Engineer: The target is a bacterial PIN domain-containing protein: MTDNIINNIFLDSNLWIYLYAKNPPEKSQQVAEIIKNNYSSLLVSTQVLGELFHVLTRKKFTSKTDAITIISDIVNTFPVQAINTTEVIQALEINAKYNYSYWDSLIIATALLSECSIIYSEDMQHNQLIENKVRIINPFV

The starting design is a 66-residue minibinder: SNSKFLSDEQLAIVYAEFEELFELYKKHGPKLMELFLAAFAKRFNEDQQAEIYEMHAAYMARMIAQ

Backbone model:
């Protein structure tokens, strides 16, 4: 019997962007379903919040005022993991071992240190198991 | 329909979303519902957004009073 009661789930920044970007609407719907189905287990990080804010405002998907409200709503809804030196050092090891970019490695490191079992991501290698602990899943395949 | 900023087609879309949001509210409480309401409203301009929030408040008042 495996114990699956507490398995945290991490969404890569691009999934959050699909929720707000309107296009394509199918991916926005798929992300909404992932969030609804995993509400009690979903974590965000301060990196993801910053990346989401940057993309929403730089790509003009929302006004700056709307982007601030979006970030505030996420912070009020989900647990937020701060990025500390521990996450940074782990990211350097992931970058060296798995050859992901630094920023993707920081996503992975944060998920590992937050006891996540799944990272949902479009841009990382689908179905890769990291450190026998975290599986990367592309939900759009 | 008597909406100032929303067409009849848009009003149908808005009330369909309110039904789904109410199911979220019953299942998960107000925080997740409010997050999805905000995501939905953002698809509209500022005047429409203000109207949607006002309509949602009235909708929730009616549904909770039942």
């Amino acid at each position: 019997m495996t114990d699956n009661i507490i398995n945290n789930i991490f969404l890569d920044s691009n999934l959050w962007i699909y929720l707000y970007a309107k296009n394509p609407p199918e991916k926005s719907q798929q992300v909404a379903e992932i969030i609804k189905n995993n509400y009690s287990s979903l974590l965000v990080s301060t990196q993801v919040l910053g990346e989401l804010f940057h993309v929403l405002t730089r790509k003009k998907f929302t006004s700056k005022t709307d982007a601030i409200t979006i970030i505030s709503d996420i912070v009020n809804t989900f647990p937020v993991q701060a990025i500390n030196t521990t996450e940074v050092i782990q990211a350097l090891e992931i970058n060296a071992k798995y050859n992901y970019s630094y920023w993707d490695s920081l996503i992975i490191a944060t998920a590992l240190l937050s006891e996540c079992s799944i990272i949902y991501s479009e841009d990382m290698q689908h179905n890769q198991l990291i450190e026998n602990k975290v599986r990367i899943i592309n939900p759009f395949v | 329909s008597n909406s100032k900023f929303l067409s009849d087609e848009q009003l149908a879309i808005v009330y369909a979303e309110f039904e789904e949001l109410f199911e979220l509210y019953k299942k998960h409480g107000p925080k997740l519902m409010e997050l999805f309401l905000a995501a939905f409203a953002k698809r509209f301009n500022e005047d429409q957004q203000a109207e949607i929030y006002e309509m949602h408040a009235a909708y929730m008042a009616r549904m909770i009073a039942q």

How does it sit?

Analyst: All the structures and binding effects here are computed, and would need confirming by experiment. The binder's helix 1 rests Leu24 on target Lys36 and His28 on target Tyr39. From helix 2, Leu32 also meets target Tyr39, Leu35 lies against target Ile74 and Thr77, and Phe36 covers target Ala32, Ile35 and Lys36. Further along, Ala39 touches target Tyr20, and Lys42 reaches target Thr62. Each step is compared with the template, meaning the best design so far.

Engineer: Give me a call on L24Y: keep, cut, or indifferent?

Analyst: Cut; predicted binding worsens. Leucine lies against target Lys36, probably along its hydrocarbon stem. Tyrosine can't be placed reliably, so a poor fit for its larger ring is only an inference.

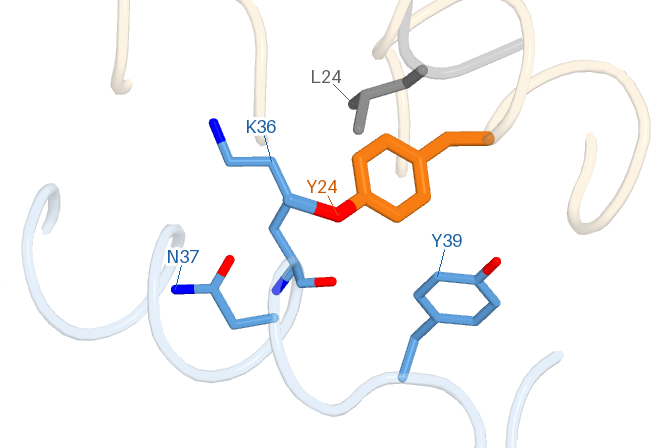
L24Y, with the old side chain gray, the new one orange, and target Lys36, Asn37 and Tyr39 blue. The close-ups each come from a single predicted structure, whose polar contacts are dashed; a bond that most other predictions lack is treated as absent in the text.

Engineer: What's the verdict on L32M?

Analyst: Unfavourable, with weaker predicted binding. Leucine leans on Tyr39 in a target loop, while methionine's position is uncertain. Both are nonpolar, so that property alone seems insufficient here.

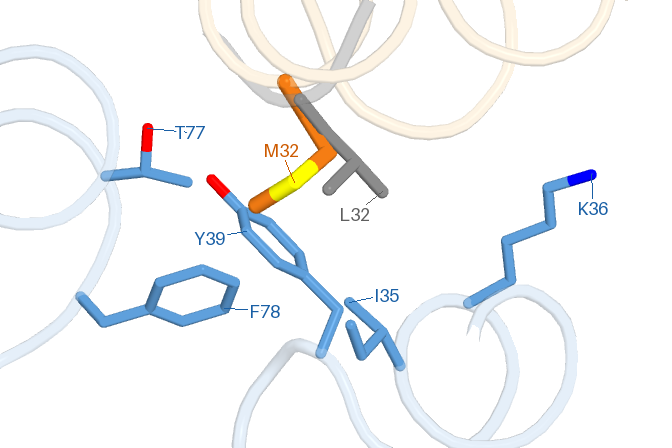
L32M overlaid on the template's pose, with target Ile35, Lys36, Tyr39, Thr77 and Phe78.

Engineer: In the model, does L32W tighten or loosen the complex?

Analyst: Neither; the modelled complex is about as tight as before, and Leu32 stays. Tryptophan has no dependable placement, so I can't say whether it replaces leucine's contact with target Tyr39.

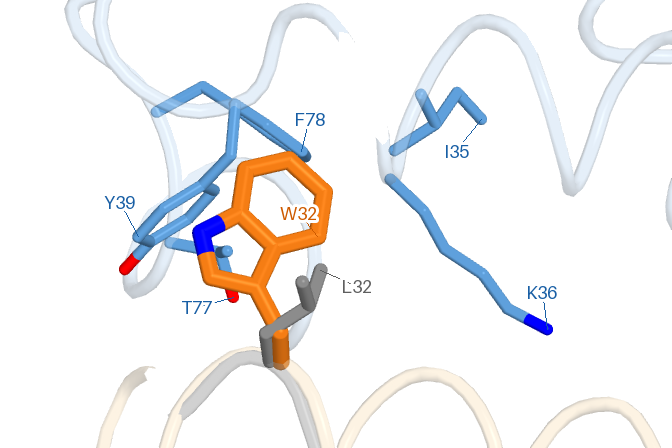
L32W overlaid on the template's pose, with target Ile35, Lys36, Tyr39, Thr77 and Phe78.

Engineer: After F36S, does binding go down?

Analyst: Yes, it's predicted to go down. Phenylalanine covers Ala32, Ile35 and Lys36 on a target helix. Serine's placement is unclear, but such a small, polar side chain would probably leave that patch uncovered.

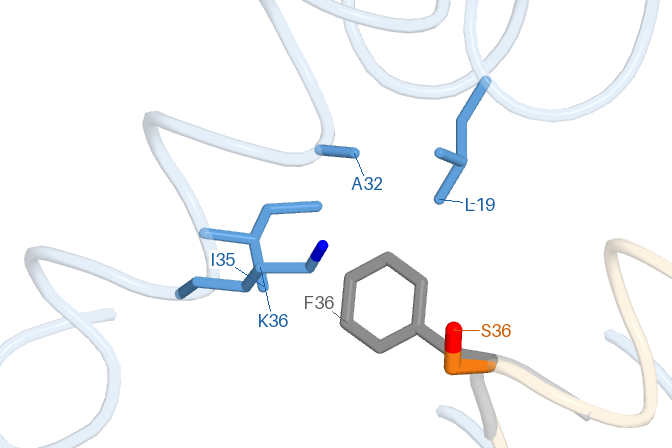
F36S overlaid on the template's pose, with target Leu19, Ala32, Ile35 and Lys36.

Engineer: True or false: compared with the template, E34K changes binding very little.

Analyst: False; predicted binding improves, and E34K joins the template. Neither glutamate nor lysine at this helix 2 position holds a steady contact with the target. Reversing the charge might alter longer-range electrostatics or the helix itself, but the contacts don't explain the gain.

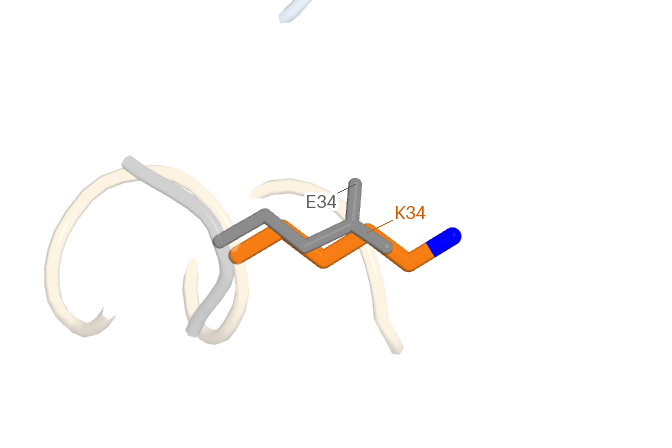
E34K, with no target residue near enough to draw.

Engineer: Does L24E make this a weaker binder?

Analyst: Yes, weaker in the prediction. Glutamate still lies against target Lys36, but forms no salt bridge. Elsewhere, binder Lys31, Ala39 and Lys42 pick up target Asn76, Leu19 and Thr62 respectively, while binder Arg43 loses target Lys22. I infer that this spot favours nonpolar packing, even with a positive charge next door.

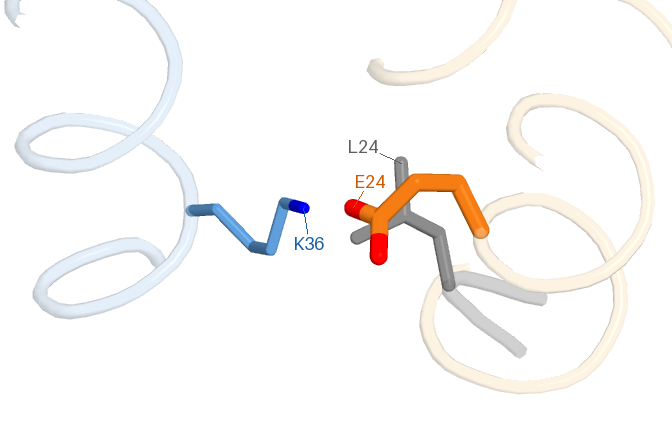
L24E beside target Lys36.

Engineer: Your call on R43Y: keep, cut, or indifferent?

Analyst: Cut; computed binding worsens. In the template, Arg43 on helix 2 touches Lys22 in a target loop. Tyrosine trades a flexible, charged chain for a rigid ring, but without a trustworthy pose the cause stays open.

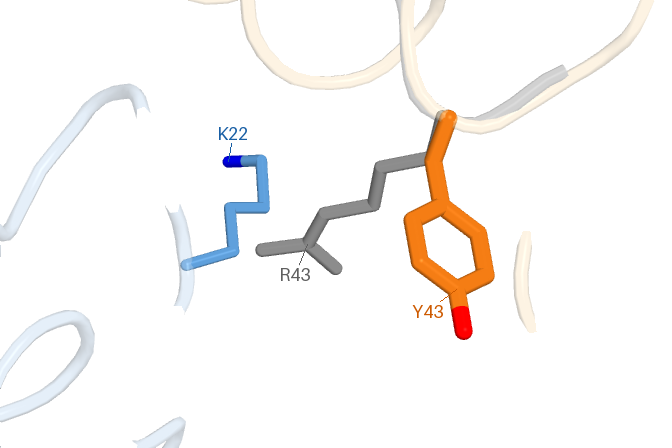
R43Y overlaid on the template's pose, with target Lys22.

Engineer: What's the verdict on L32I?

Analyst: Strongly unfavourable, with much weaker predicted binding. Isoleucine matches leucine in size but branches nearer the backbone, which may suit the helix or the contact with target Tyr39 less well. Its own position is unresolved.

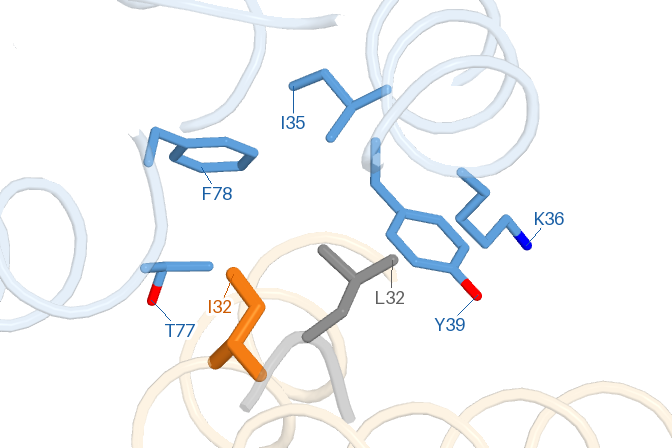
L32I with target Ile35, Lys36, Tyr39, Thr77 and Phe78.

Engineer: Does K42Q tighten or loosen the modelled complex?

Analyst: Neither; it's essentially unchanged in the model, so Lys42 stays. In the template, lysine packs against target Asp66 and forms a salt bridge with it. Glutamine keeps the packing and offers a hydrogen bond instead, suggesting that a neutral polar partner serves this aspartate about as well.

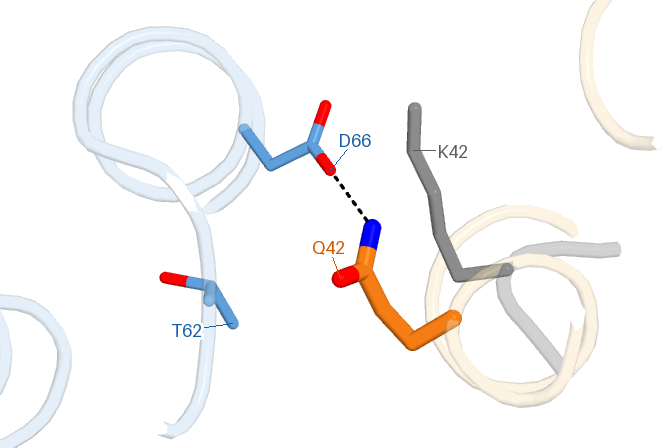
K42Q with target Thr62 and Asp66.

Engineer: Does binding drop after the L24F swap?

Analyst: Yes, it's expected to drop. Phenylalanine has no clear pose to compare with leucine's against target Lys36. With tyrosine and glutamate also behind, the position appears to prefer a moderately sized aliphatic side chain.

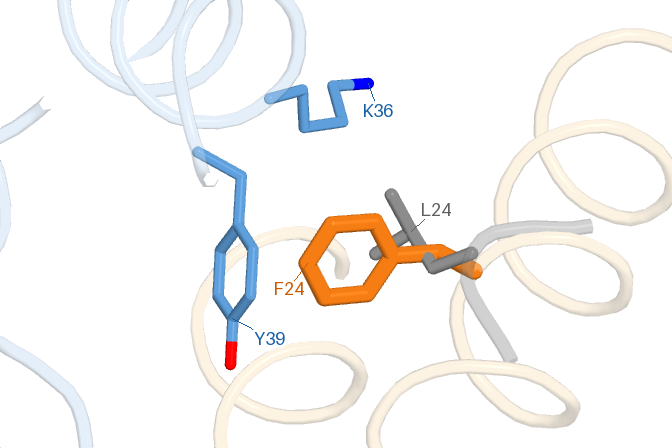
L24F with target Lys36 and Tyr39.

Engineer: True or false: F36H makes little difference to binding.

Analyst: False; predicted binding deteriorates sharply. Histidine keeps a ring, but can't be placed with confidence where phenylalanine meets target Ala32, Ile35 and Lys36. Taken with serine, it suggests that polarity is unwelcome on this patch.

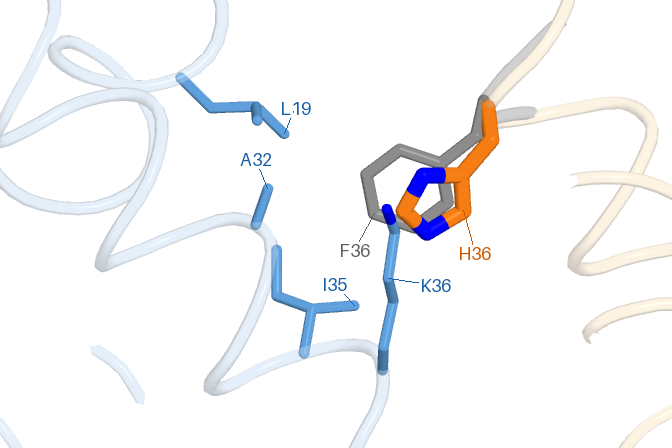
F36H overlaid on the template's pose, with target Leu19, Ala32, Ile35 and Lys36.

Engineer: Does L32F make the binder weaker?

Analyst: Yes, far weaker by prediction. Aromatic rings can stack, but no reliable pose shows phenylalanine taking over leucine's contact with target Tyr39. Bulk alone is a poor explanation, since the larger tryptophan is tolerated in the starting design.

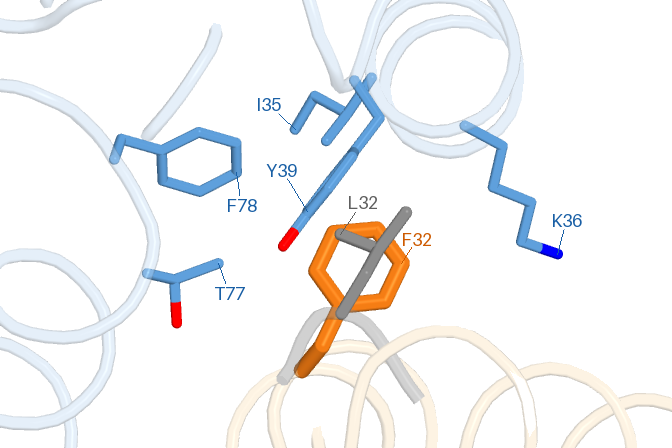
L32F with target Ile35, Lys36, Tyr39, Thr77 and Phe78.

Engineer: Keep, cut, or indifferent on F36L?

Analyst: Keep; predicted binding improves, so the template now carries E34K/F36L. Leucine holds on to target Ala32 and Lys36 but gives up Ile35. Binder Glu20 gains a salt bridge with target Lys36, though it also nears the like-charged target Glu33. Binder Ala39 gains target Leu19, and binder Lys42 loses its packing against target Asp66. Perhaps a smaller side chain that is still nonpolar lets the helices settle more favourably.

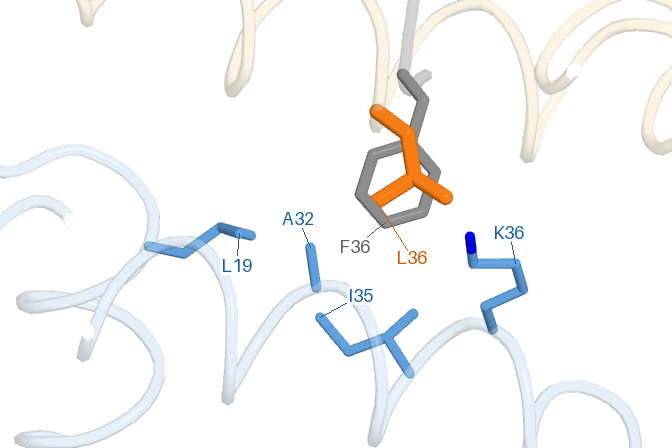
F36L with target Leu19, Ala32, Ile35 and Lys36.

Engineer: And the verdict on R43H?

Analyst: Neutral. Predicted binding is about the same, and Arg43 stays. In this template, arginine only grazes target Lys22, Pro25 and Ser28. Histidine rests on that proline and hydrogen-bonds to the serine, yet those firmer contacts bring no clear benefit.

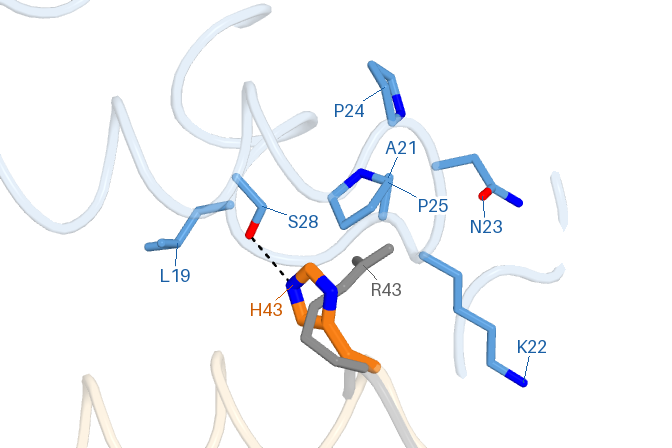
R43H with target residues including Lys22, Pro25 and Ser28.

Engineer: With Leu36 now in the template, does L32F tighten or loosen the complex?

Analyst: It loosens the modelled complex greatly. Where leucine meets target Tyr39, phenylalanine also reaches target Ile35, Lys36, Thr77 and Phe78, and binder Glu17 gains a salt bridge with target Lys36. However, binder Leu36 loses target Ala32. The ring may disturb its neighbour's seating; touching more residues needn't mean fitting better.

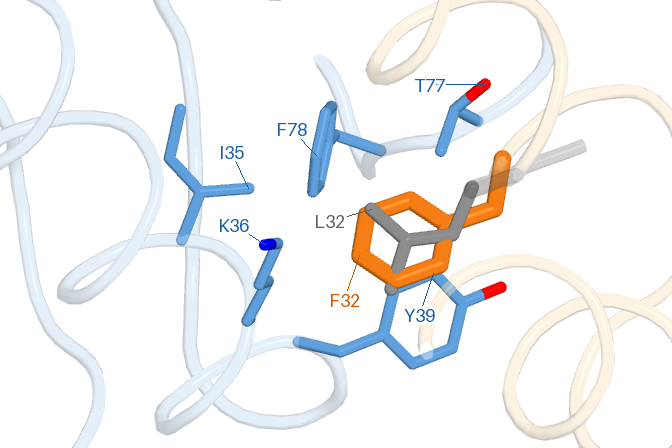
L32F with target Ile35, Lys36, Tyr39, Thr77 and Phe78.

Engineer: After K31R, does binding fall?

Analyst: No, it stays about level in the prediction, and the template keeps Lys31. From helix 2, either side chain hydrogen-bonds to the backbone of target Asn76. Arginine drops lysine's contact with target Thr77, while binder Glu17 gains a salt bridge with target Lys36. The preserved hydrogen bond may be why little changes.

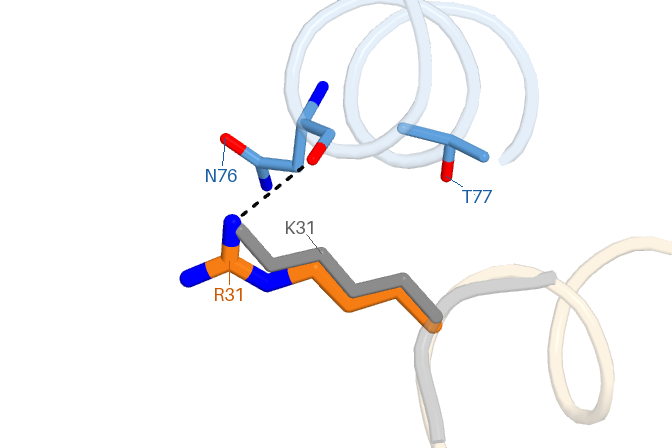
K31R with target Asn76 and Thr77.

Engineer: True or false: L35S leaves binding much as it is.

Analyst: False; computed binding deteriorates badly. The template's Leu35 sits against target Ile74, Thr77 and Phe78, a largely nonpolar surface. Serine's pose is uncertain, but it is probably too short and polar to bury that surface, and it is less inclined to form a helix.

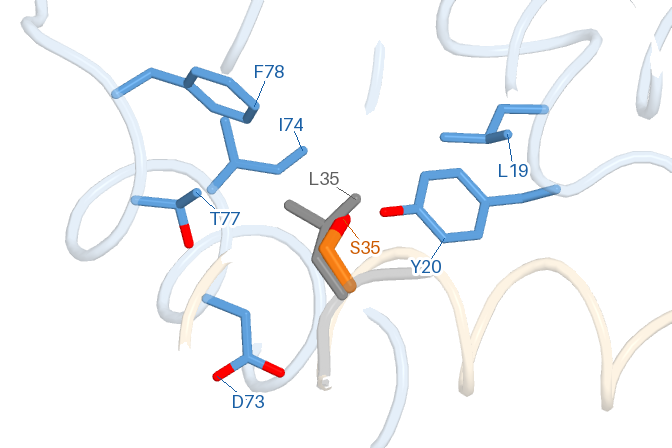
L35S overlaid on the template's pose, with target residues including Ile74, Thr77 and Phe78.

Engineer: Does L32R give a weaker binder?

Analyst: Yes, it's predicted to be much weaker. Leucine's contact with target Tyr39 gives way to an arginine with no settled position. A positive charge among nonpolar residues and near target Lys36 could be costly.

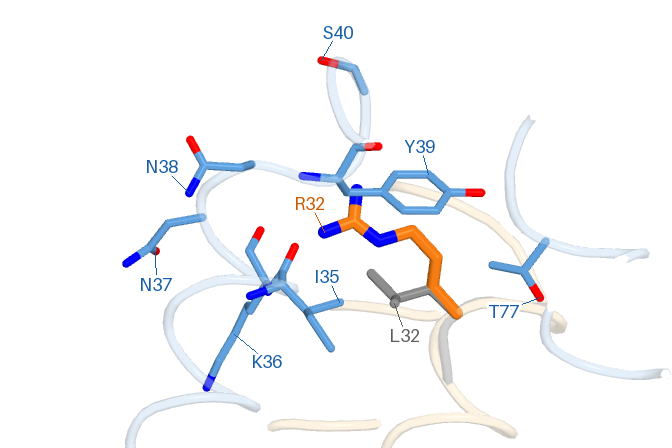
L32R overlaid on the template's pose, with target residues including Ile35, Lys36 and Tyr39.

Engineer: Give me a call on A38R: keep, cut, or indifferent?

Analyst: Keep; predicted binding improves, and A38R enters the template. Alanine at this helix 2 position makes no lasting target contact. Arginine stretches along Thr69, Ile70 and Asp73 on a target helix and forms a salt bridge with the aspartate. Binder Leu35 also gains target Asp73, and binder Arg43 hydrogen-bonds to target Ser28. Length and complementary charge seem to extend the interface to a surface alanine can't reach.

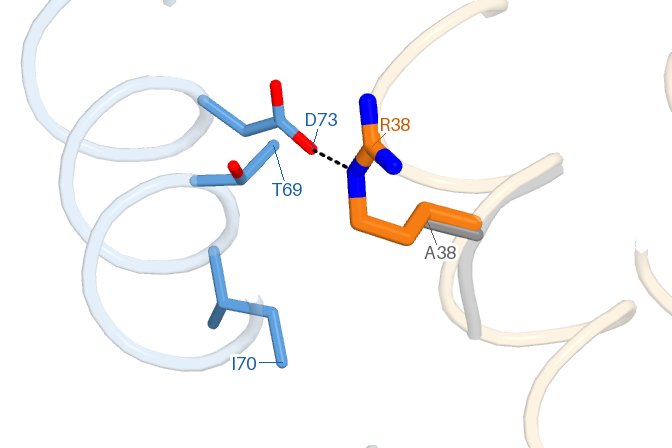
A38R with target Thr69, Ile70 and Asp73.

Engineer: Which design comes out best overall?

Analyst: E34K/F36L/A38R, which is predicted to bind far better than the start and has a confidently modelled interface: SNSKFLSDEQLAIVYAEFEELFELYKKHGPKLMKLLLRAFAKRFNEDQQAEIYEMHAAYMARMIAQ

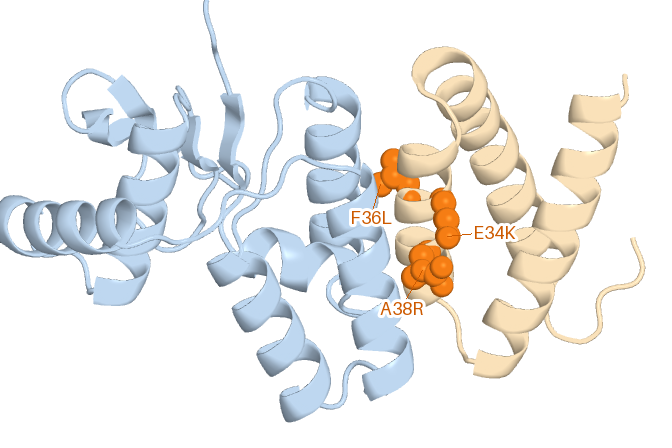
The whole final complex, with the target pale blue, the binder pale orange, and side chains that differ from the start as orange spheres.

Engineer: So what does this target want from a binder?

Analyst: The predictions favour a core of binder leucines: Leu24 on target Lys36, Leu32 on target Tyr39, Leu35 on target Asp73, Ile74, Thr77 and Phe78, and Leu36 on target Ala32 and Lys36. Binder His28 and Ala39 add packing, and Glu20 a salt bridge, though no swap tests them.

Around that core, they favour long polar side chains on the binder: arginine at 38 for target Asp73, lysine or glutamine at 42 for target Asp66, and lysine or arginine at 31 for the backbone of target Asn76. Binder position 43 accepts arginine or histidine, and 34 prefers lysine to glutamate for reasons the contacts don't show.

They argue against serine at binder position 35, serine or histidine at 36, glutamate, phenylalanine or tyrosine at 24, and tyrosine at 43. Position 32 is especially selective: of the replacements tried, only tryptophan holds level, and even leucine's isomer isoleucine is predicted to bind far worse.